Researcher: The target is a thioesterase family protein from Bacteria, and the binder is a 94-residue minibinder.

Target sequence: MPYDFKIQRRVEFSETDMAGIVHYSNFFKYMETAEHAFYRSIGHSVVMKDADQPLGWPRVHAECDYFAPLRFEDLVEVHMLVKEKKNKALTYVFRFYKLNGERVEVARGSLTAVCVTHTPDGMKAVPIPTELAARIDVAPAELLTCE

Starting binder, the first template: GRRWPARFRVVMDRYVNDDGEIVSEVTIDGDILASRVVGTAENADAYKDDDADLADLLNAEPFSAEFFDERTRALNRFTATPFGFSLRLLALAR

Folding the sequences together gives this model.
């Protein structure tokens, strides 16, 4: 069962600010890109529009720790790991590496997502669908604590 | 030099405190930039359960435009960028 996924992407000009570095908010978009790719790699999508049970993944927690900037044209690896799988929620961690020459870690992020349905009274947390939960493992503790 | 220091950390969180209050909070390097009680949890201990309905944290009072503007201004002053928080992060519910 997979517990991680890696993507690579190049920093685009529209992602940078007047100072020439990636605006910090784009790291959260990079996290979501890696999450989407992970779901595709296990035969699913984050948009699970089953006619019987449409599901969402809103976040109750988001964080990012920034060590060094990214610049236009940098090649970036985003490594997502599953940190925690609860009955109705998932927590991911993300490690960002700049690949221009030596591999350098530039940031670490985390997202906690709740599996929900929408009701007339608001969102309601529901169990992660069995087919999806069965395809997701938690990363080994040693990988989660590697600093 | 850039205004980006060697390191910094941004955290956006919704949680239930010891008094049963639902708190929406943004910190940078441990400094609280914005914190607001947005609701109360009927049973604070229920959120420790594996089956907890964490969606209740998102159903509480949504971020107002005023609260968002305050968080954006605080974060912009810290990061030295002209652009504030993405509305994407404030919409932790989809």
């Amino acid at each position: 069962m997979p517990y991680d996924f890696k993507i690579q992407r190049r920093v685009e000009f529209s992602e940078t600010d007047m100072a020439g570095i990636v605006h910090y908010s784009n790291f959260f978009k990079y996290m979501e890109t890696a999450e989407h790719a992970f779901y595709r790699s296990i035969g699913h999508s984050v948009v699970m529009k089953d006619a019987d049970q449409p599901l969402g993944w809103p976040r109750v927690h988001a964080e990012c720790d920034y060590f060094a900037p990214l610049r236009f044209e940098d090649l970036v690896e985003v490594h997502m790991l599953v940190k925690e799988k609860k009955n109705k929620a998932l927590t991911y961690v993300f490690r960002f590496y700049k690949l221009n020459g030596e591999r350098v870690e530039v940031a670490r992020g985390s997202l906690t997502a709740v599996c929900v349905t929408h009701t007339p009274d608001g969102m309601k947390a529901v169990p992660i669908p069995t087919e999806l939960a069965a395809r997701i493992d938690v990363a080994p503790a040693e990988l989660l604590t590697c600093e | 030099g850039r205004r980006w220091p060697a390191r910094f950390r941004v955290v956006m969180d919704r949680y239930v405190n010891d008094d049963g209050e639902i708190v929406s909070e943004v910190t940078i390097d441990g400094d609280i930039l914005a914190s607001r009680v947005v609701g109360t949890a009927e049973n604070a201990d229920a959120y420790k359960d594996d089956d907890a309905d964490l969606a209740d944290l998102l159903n509480a009072e949504p971020f107002s435009a005023e609260f968002f503007d305050e968080r954006t201004r605080a974060l912009n002053r810290f990061t030295a960028t002209p652009f504030g928080f993405s509305l994407r992060l404030l919409a932790l519910a989809r």

Every structure and every outcome discussed here is computed; none of these binders has been made or tested in a laboratory.

Researcher: The first candidate carries three substitutions: Asp50 to Leu in a loop, Leu54 to Arg in helix 2 and Arg88 to Ile in strand 6. How does it fare?

Modeller: It is predicted to diminish binding, so the template stays. In the template, Asp50 hydrogen-bonds to the backbone of target Asn87 and Leu54 packs against target Val114, while Arg88 has no steady contact. The model finds no reliable placement for the candidate, so its new contacts can't be read. A plausible factor is Arg54, which puts charge where a greasy side chain met a valine.

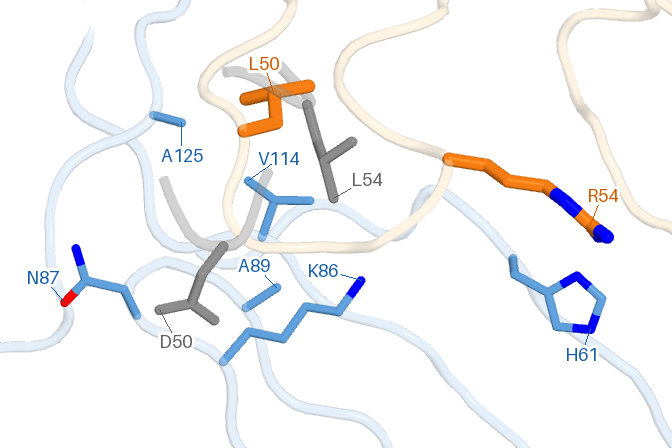
Asp50 to Leu and Leu54 to Arg laid onto the earlier design's pose, old side chains gray and new ones orange, with target His61, Lys86, Asn87, Ala89, Val114 and Ala125 in blue. Each close-up shows one of several predicted models, with close polar atoms joined by dashes; the description keeps to bonds found in a majority of the models.

Researcher: Next, Arg2 to Tyr, Phe85 to Tyr and Ala93 to Gly: two loop positions and, at 85, strand 6.

Modeller: Predicted binding stays about level, and the template is kept. Arg2 sits near target Arg71, a like-charge pairing; Tyr2 removes that but only grazes target Ala19. Phe85 packs on target Tyr24, whereas Tyr85 just brushes Ile21. Gly93 loses a light touch on Pro58 and Arg59. The binder also shifts, and its Leu57 leaves target Val60. Perhaps the relief of charge repulsion is offset by the lost packing.

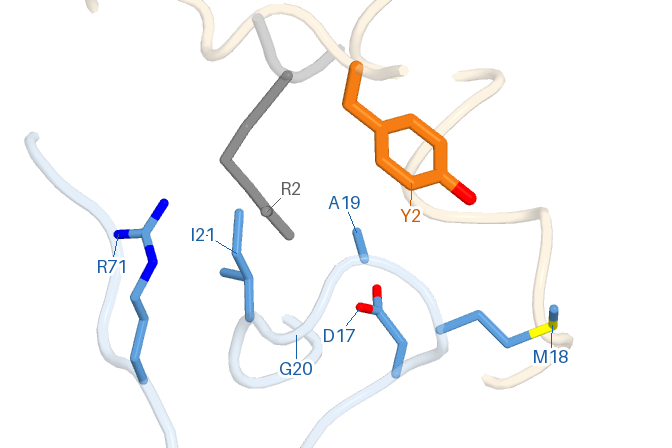
Arg2 to Tyr, with target Asp17, Met18, Ala19, Gly20, Ile21 and Arg71.

Researcher: What about Trp4 to Leu and Ala6 to Asp in the N-terminal loop, together with Phe68 to Glu in strand 4?

Modeller: The modelled interface improves, and all three substitutions enter the template. Trp4 had no steady target contact; Leu4 packs on target Tyr24. Residue 6 lightly touches target Tyr66 before and after, with Asp6 also reaching Phe67. Position 68 meets nothing on the target either way. The pose moves, bringing binder Phe8 onto Tyr24 while Ala55 leaves Lys124. The added packing on Tyr24 may help, but the three changes can't be separated.

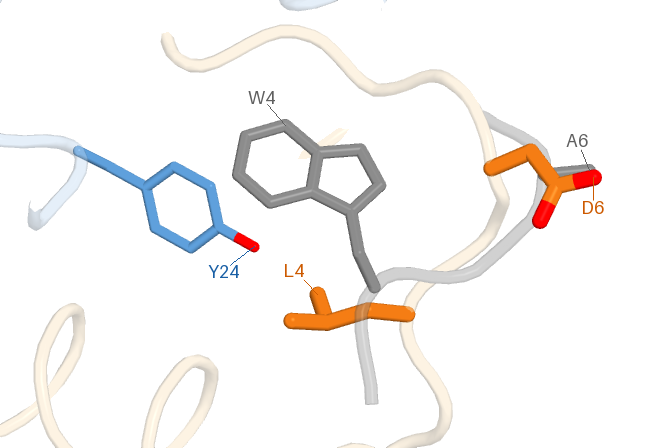
Trp4 to Leu and Ala6 to Asp, the old binder laid onto the new pose, with target Tyr24.

Researcher: Now two strand 1 substitutions: Phe8 to Leu and Val10 to Ala.

Modeller: The modelled interface deteriorates badly, and neither is kept. In the template, Phe8 packs on target Tyr24 and Tyr66, and Val10 on Phe28 and Tyr66; each also pairs backbone to backbone with the target, at Tyr66 and Cys64 respectively. The candidate has no trustworthy pose. Both new side chains are smaller, so they probably fill less of this aromatic surface.

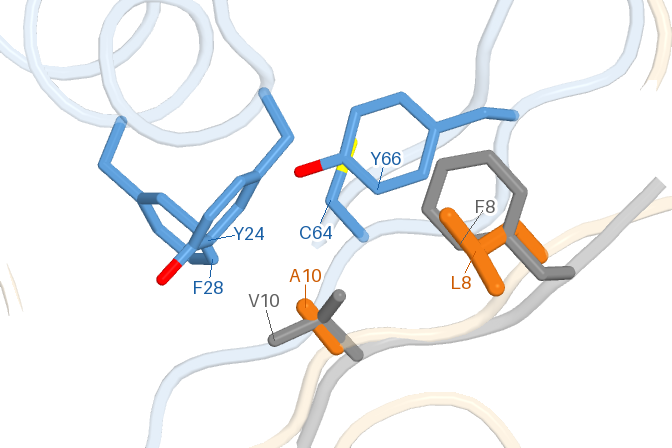
Val10 to Ala and Phe8 to Leu, with target Tyr24, Phe28, Cys64 and Tyr66.

Researcher: And Val10 to Ser, as the only substitution?

Modeller: This candidate is far less likely to bind, by the model, and Val10 stays. The contacts at stake are again packing on target Phe28 and Tyr66 and the backbone pairing with Cys64, and again no dependable pose emerges. Here the loss belongs to one residue. Serine is smaller and more polar than valine, a likely poor match for two aromatic rings.

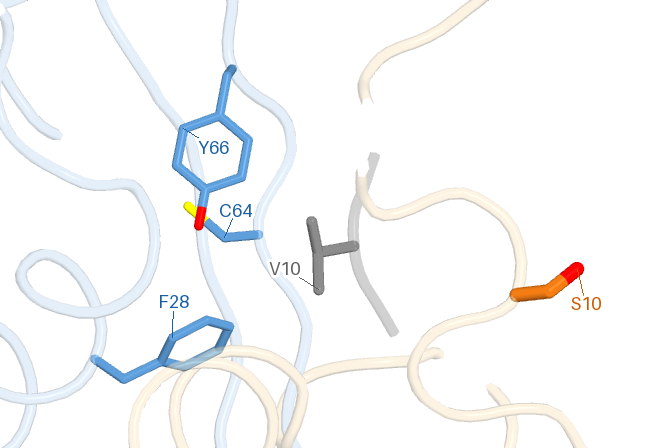
Val10 to Ser laid onto the earlier design's pose, with target Phe28, Cys64 and Tyr66.

Researcher: The next candidate pairs Val11 to Asn in strand 1 with Asn76 to His in strand 5.

Modeller: It is predicted to boost binding, and both substitutions are carried forward. Val11 packs on target Glu63; Asn11 only skims His61, Ala62 and Glu63. Asn76 barely reached target His23, while His76 packs on and hydrogen-bonds to His23 and Tyr24. With a shift in pose, binder Asp69 gains a hydrogen bond to Tyr24, and Phe83 gains backbone pairing with Arg59. Leu4 loses Tyr24. The new polar contacts may contribute, though the pair was not split.

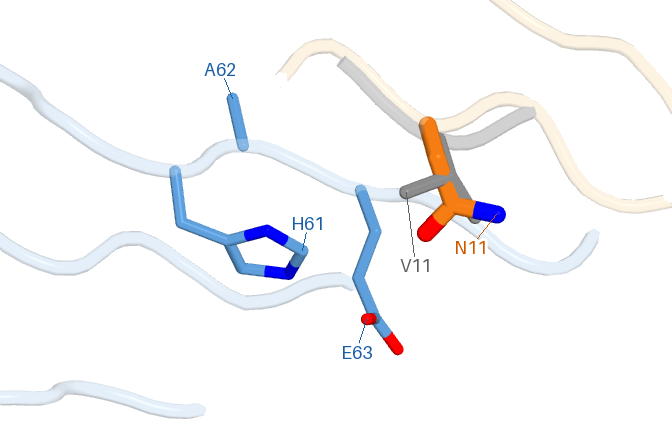
Val11 to Asn, with target His61, Ala62 and Glu63.

Researcher: Then His76 to Val alone, on that template?

Modeller: The modelled interface improves again, and Val76 replaces His76. That is surprising from the contacts: the hydrogen bonds and packing on target His23 and Tyr24 shrink to a light touch, and binder Met12 and Asp51 lose packing on Ala62 and Asn87. One inference is that a compact, nonpolar side chain suits this spot better than a polar ring does.

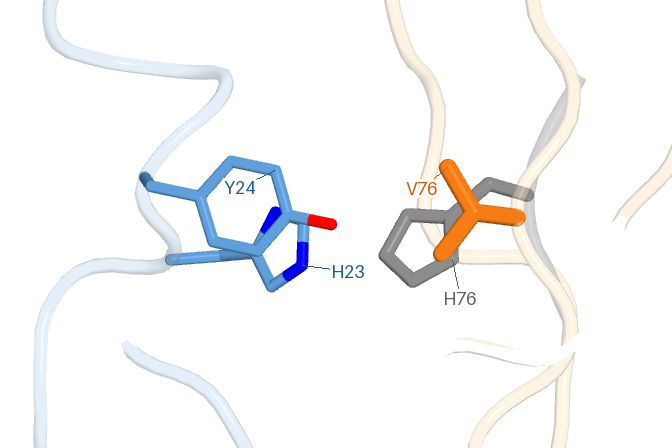
His76 to Val, with target His23 and Tyr24.

Researcher: Consider Val10 to Tyr and Met12 to Val in strand 1, plus Asp53 to Gln in a loop.

Modeller: A large predicted loss; the template is unchanged. Val10 packs on target Tyr24, Phe28 and Tyr66, Met12 packs on Phe28, and Asp53 packs on Lys124. All three also make backbone pairings with the target. None of this can be traced in the candidate, which has no reliable pose. Tyrosine is much bulkier than valine, so crowding at position 10 is one possible cause.

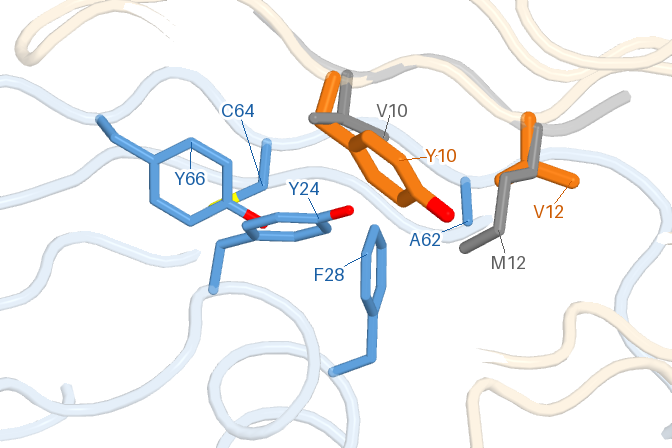
Val10 to Tyr and Met12 to Val, with target Tyr24, Phe28, Ala62, Cys64 and Tyr66.

Researcher: How about Ala55 to Arg in helix 2, Val76 to Ile in strand 5 and Phe85 to Tyr in strand 6?

Modeller: Together they are expected to hurt binding, and none is adopted. Several contacts actually grow: Ile76 packs on target His23, and Tyr85 keeps Phe85's packing on Arg59, Val60 and His61 while adding a hydrogen bond to the backbone of Val60. Arg55, however, lies close to target Lys124. Repulsion between those like charges is a reasonable suspect.

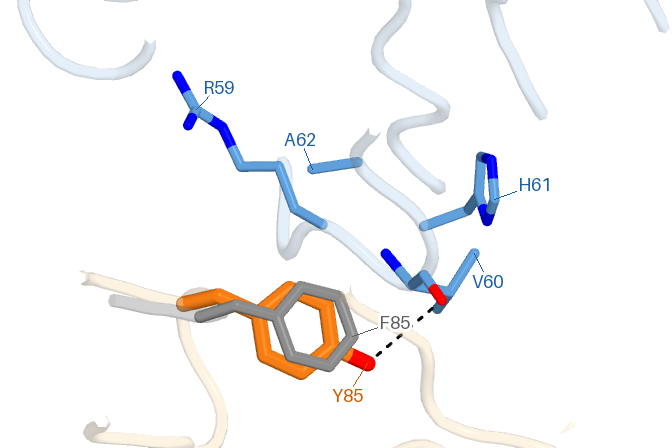
Phe85 to Tyr, with target Arg59, Val60, His61 and Ala62.

Researcher: Asn11 to Val, Leu54 to Tyr and Leu89 to Tyr come next, in strand 1, helix 2 and strand 6.

Modeller: No real change is predicted, so the template keeps its own residues. Asn11 now packs on target Glu63, and Val11 does the same. Tyr54 holds Val114 and gains Ala89 but gives up Ala125. Tyr89 keeps His23 and adds Asp17, while binder Asn59 loses Gly122. Gains and losses seem to balance.

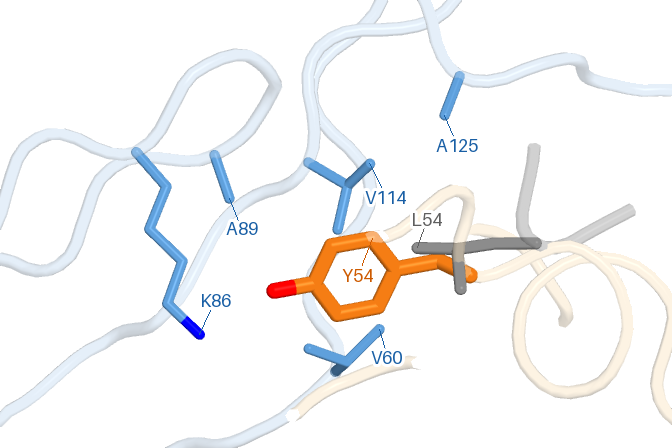
Leu54 to Tyr, with target Val60, Lys86, Ala89, Val114 and Ala125.

Researcher: Phe8 to Leu returns, this time with Val10 to Ile.

Modeller: This one is less likely to bind, by the model, and is not kept. Leu8 retains packing on target Tyr24 and Tyr66, Ile10 retains Tyr24, Phe28 and Tyr66, and both backbone pairings survive. The contacts therefore don't explain the decline. Leucine does lack phenylalanine's aromatic ring, which may matter beside two tyrosines.

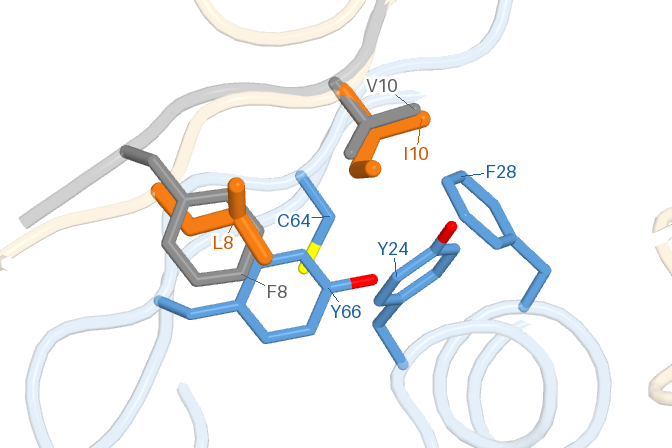
Val10 to Ile and Phe8 to Leu, with target Tyr24, Phe28, Cys64 and Tyr66.

Researcher: What do Phe83 to Met in a loop and Phe85 to Trp in strand 6 do?

Modeller: The modelled interface deteriorates, so both phenylalanines remain. Met83 keeps the backbone pairing with target Arg59 and packing on Met123, and adds Pro58. Trp85 keeps Arg59, Val60 and His61, and adds Ala62. More contact accompanies a poorer prediction, and nothing in the contacts accounts for it.

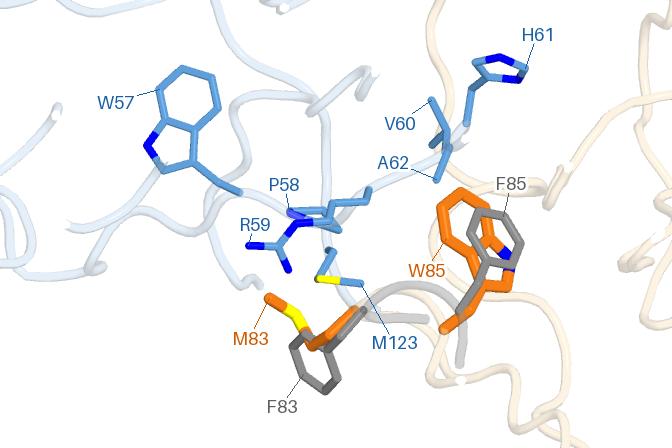
Phe85 to Trp and Phe83 to Met, with target Trp57, Pro58, Arg59, Val60, His61, Ala62 and Met123.

Researcher: Arg9 to Asn in strand 1, Ala55 to Met in helix 2 and Leu89 to Tyr in strand 6?

Modeller: Predicted binding is essentially unmoved, and the template stands. Arg9 forms a salt bridge with target Asp65; Asn9 instead hydrogen-bonds to Glu63 and Asp65. Met55 packs on Met123 and Lys124, where Ala55 had only a faint contact, and Tyr89 again adds Asp17 to His23. Polar Asn9 can still engage the acidic pair, which may soften the loss of positive charge.

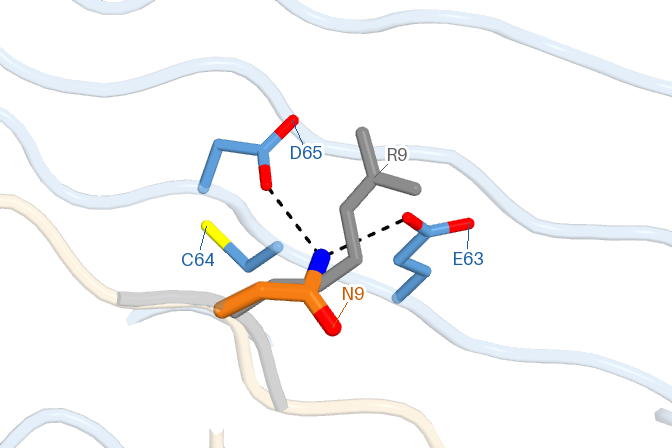
Arg9 to Asn, with target Glu63, Cys64 and Asp65.

Researcher: Now Leu4 to Trp, Asn11 to Val and Phe83 to Tyr, at two loop positions and, for 11, strand 1.

Modeller: The candidate is predicted to boost binding, and all three substitutions join the template. Leu4 packs only on target Pro69; Trp4 covers Ile21, Tyr66, Ala68 and Pro69. Val11 still packs on Glu63, and Tyr83 keeps both the backbone pairing with Arg59 and packing on Met123. Binder Asn59 loses Gly122. Trp4's larger aromatic surface is a plausible contributor, not a proven one.

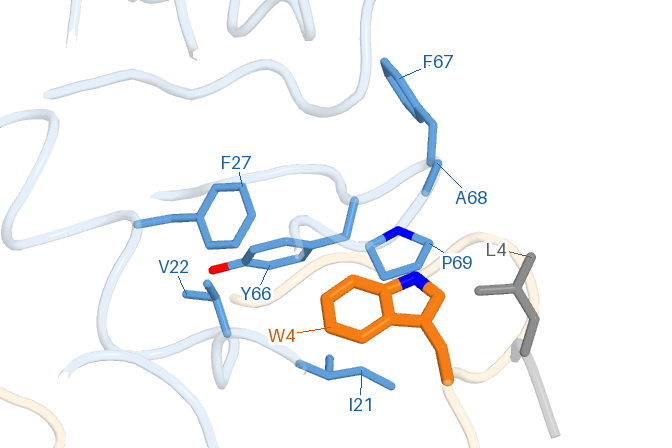
Leu4 to Trp, with target Ile21, Val22, Phe27, Tyr66, Phe67, Ala68 and Pro69.

Researcher: On that template, Val11 to Leu, Tyr83 to Val and Leu87 to Tyr.

Modeller: They are expected to hurt badly, and none is retained. Leu11 still packs on target Glu63. Val83 keeps its backbone pairing with Arg59 but drops Met123. Tyr87 gains a hydrogen bond to Tyr24 yet loses Phe28, and binder Leu58 loses Val116 and Ala125. Reduced nonpolar packing is the likeliest common thread.

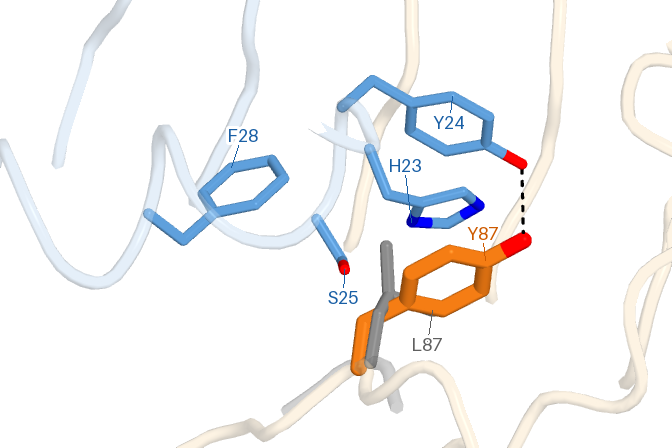
Leu87 to Tyr, with target His23, Tyr24, Ser25 and Phe28.

Researcher: Asp69 to Trp in strand 4, with Phe85 to Leu and Leu89 to Trp in strand 6?

Modeller: The set is predicted to diminish binding; the template holds. Asp69 hydrogen-bonds to and packs on target Tyr24, while Trp69 has no steady contact. Leu85 keeps Val60 and His61 and adds Arg59. Trp89 swaps His23 for Tyr24, and binder Val10 loses both Tyr24 and Phe28. The bulky tryptophans may disturb the packing around Tyr24.

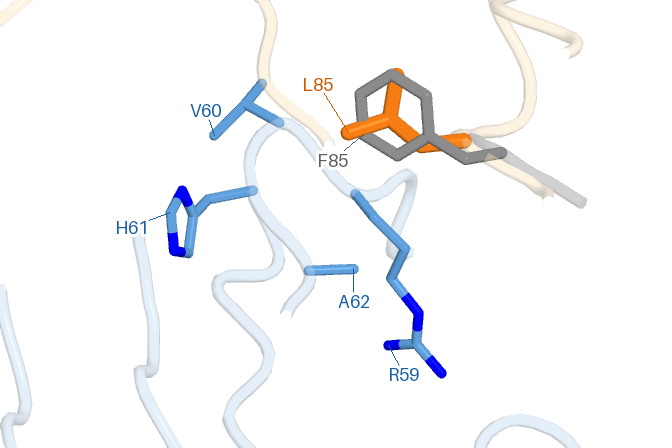
Phe85 to Leu, with target Arg59, Val60, His61 and Ala62.

Researcher: And Arg7 to Tyr, Phe8 to Trp and Met12 to Ile, along the N-terminal loop and strand 1?

Modeller: The modelled interface deteriorates, and the template keeps its residues. Tyr7 still packs on target Phe67, and Ile12 preserves Met12's packing on Phe28 and pairing with Ala62. Trp8 keeps Tyr66 but loses Tyr24, and binder Trp4 also loses Tyr66. Trp8 may simply be too large for Phe8's place.

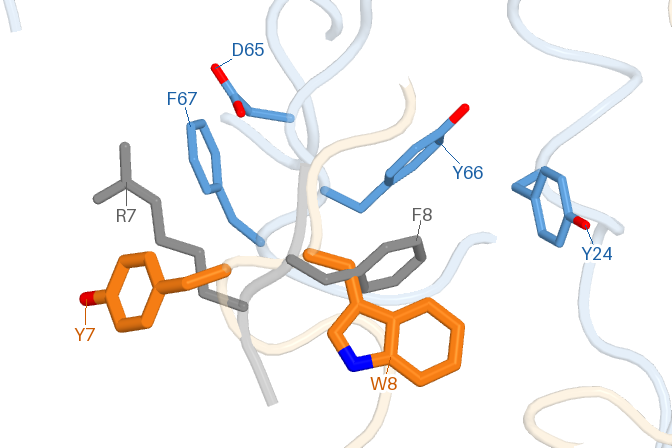
Phe8 to Trp and Arg7 to Tyr, with target Tyr24, Asp65, Tyr66 and Phe67.

Researcher: Finally, Arg88 to Glu and Leu89 to Lys in strand 6.

Modeller: The prediction hardly moves, and neither is adopted. Glu88 grazes target Ser25 as Arg88 did, and Lys89 packs on His23 as Leu89 did. The backbone of binder Asp50 gains a hydrogen bond to Lys86, while Leu92 loses Asp17. With the direct contacts conserved, a flat result is unsurprising.

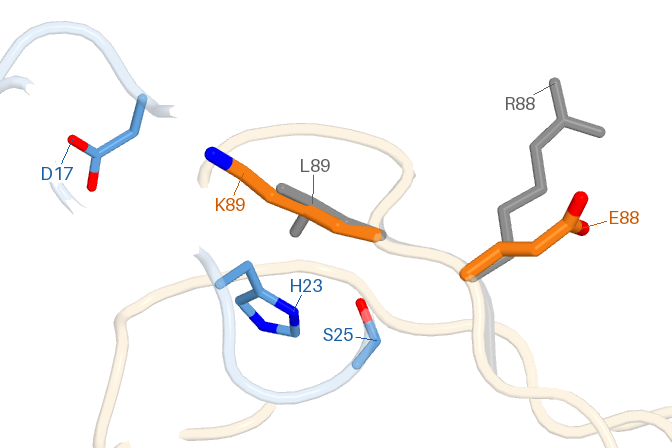
Leu89 to Lys and Arg88 to Glu, with target Asp17, His23 and Ser25.

Researcher: Which design ends up best?

Modeller: The template formed with Trp4, Val11 and Tyr83 is the overall best, and it is predicted to bind far better than the start. Trp4 and Val11 restore starting residues, so the net changes are Asp6, Glu68, Val76 and Tyr83.

Final binder: GRRWPDRFRVVMDRYVNDDGEIVSEVTIDGDILASRVVGTAENADAYKDDDADLADLLNAEPFSAEFEDERTRALVRFTATPYGFSLRLLALAR

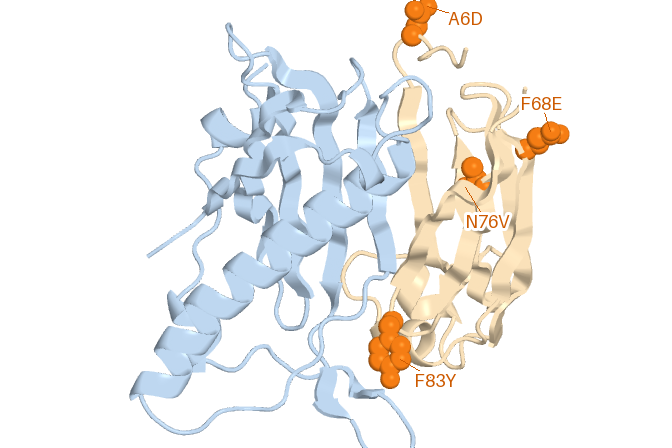
The whole final complex, target pale blue and binder pale orange, with the side chains that differ from the start as orange spheres.

Researcher: What, then, does this target want from a binder?

Modeller: The predictions favor a nonpolar strand 1 against target Tyr24, Phe28 and Tyr66, anchored by backbone pairing. Val10 is the clearest case: serine alone is very costly, and alanine, tyrosine and isoleucine all appear in losing combinations. Keep Phe8 too, since leucine and tryptophan fare poorly there, though never tested alone.

Around that core, Trp4 suits the patch of Ile21, Tyr66, Ala68 and Pro69, although leucine also came in with an improvement. Position 9 favors a polar side chain facing Glu63 and Asp65: arginine is the final choice, and asparagine looks tolerable. Position 76 favors small, nonpolar valine over histidine. Leu58 and Leu87 offer useful nonpolar packing, Asp69 a hydrogen bond to Tyr24, and Tyr83 packing on Met123.

Avoid shrinking or polarizing position 10, and be wary of positive charge at 55, near Lys124. Replacing Phe85 never helps in these combinations. Position 89 is more forgiving: tyrosine and lysine leave predictions level, while tryptophan appears in a losing set. Above all, more contacts don't guarantee a better prediction, as His76 to Val shows.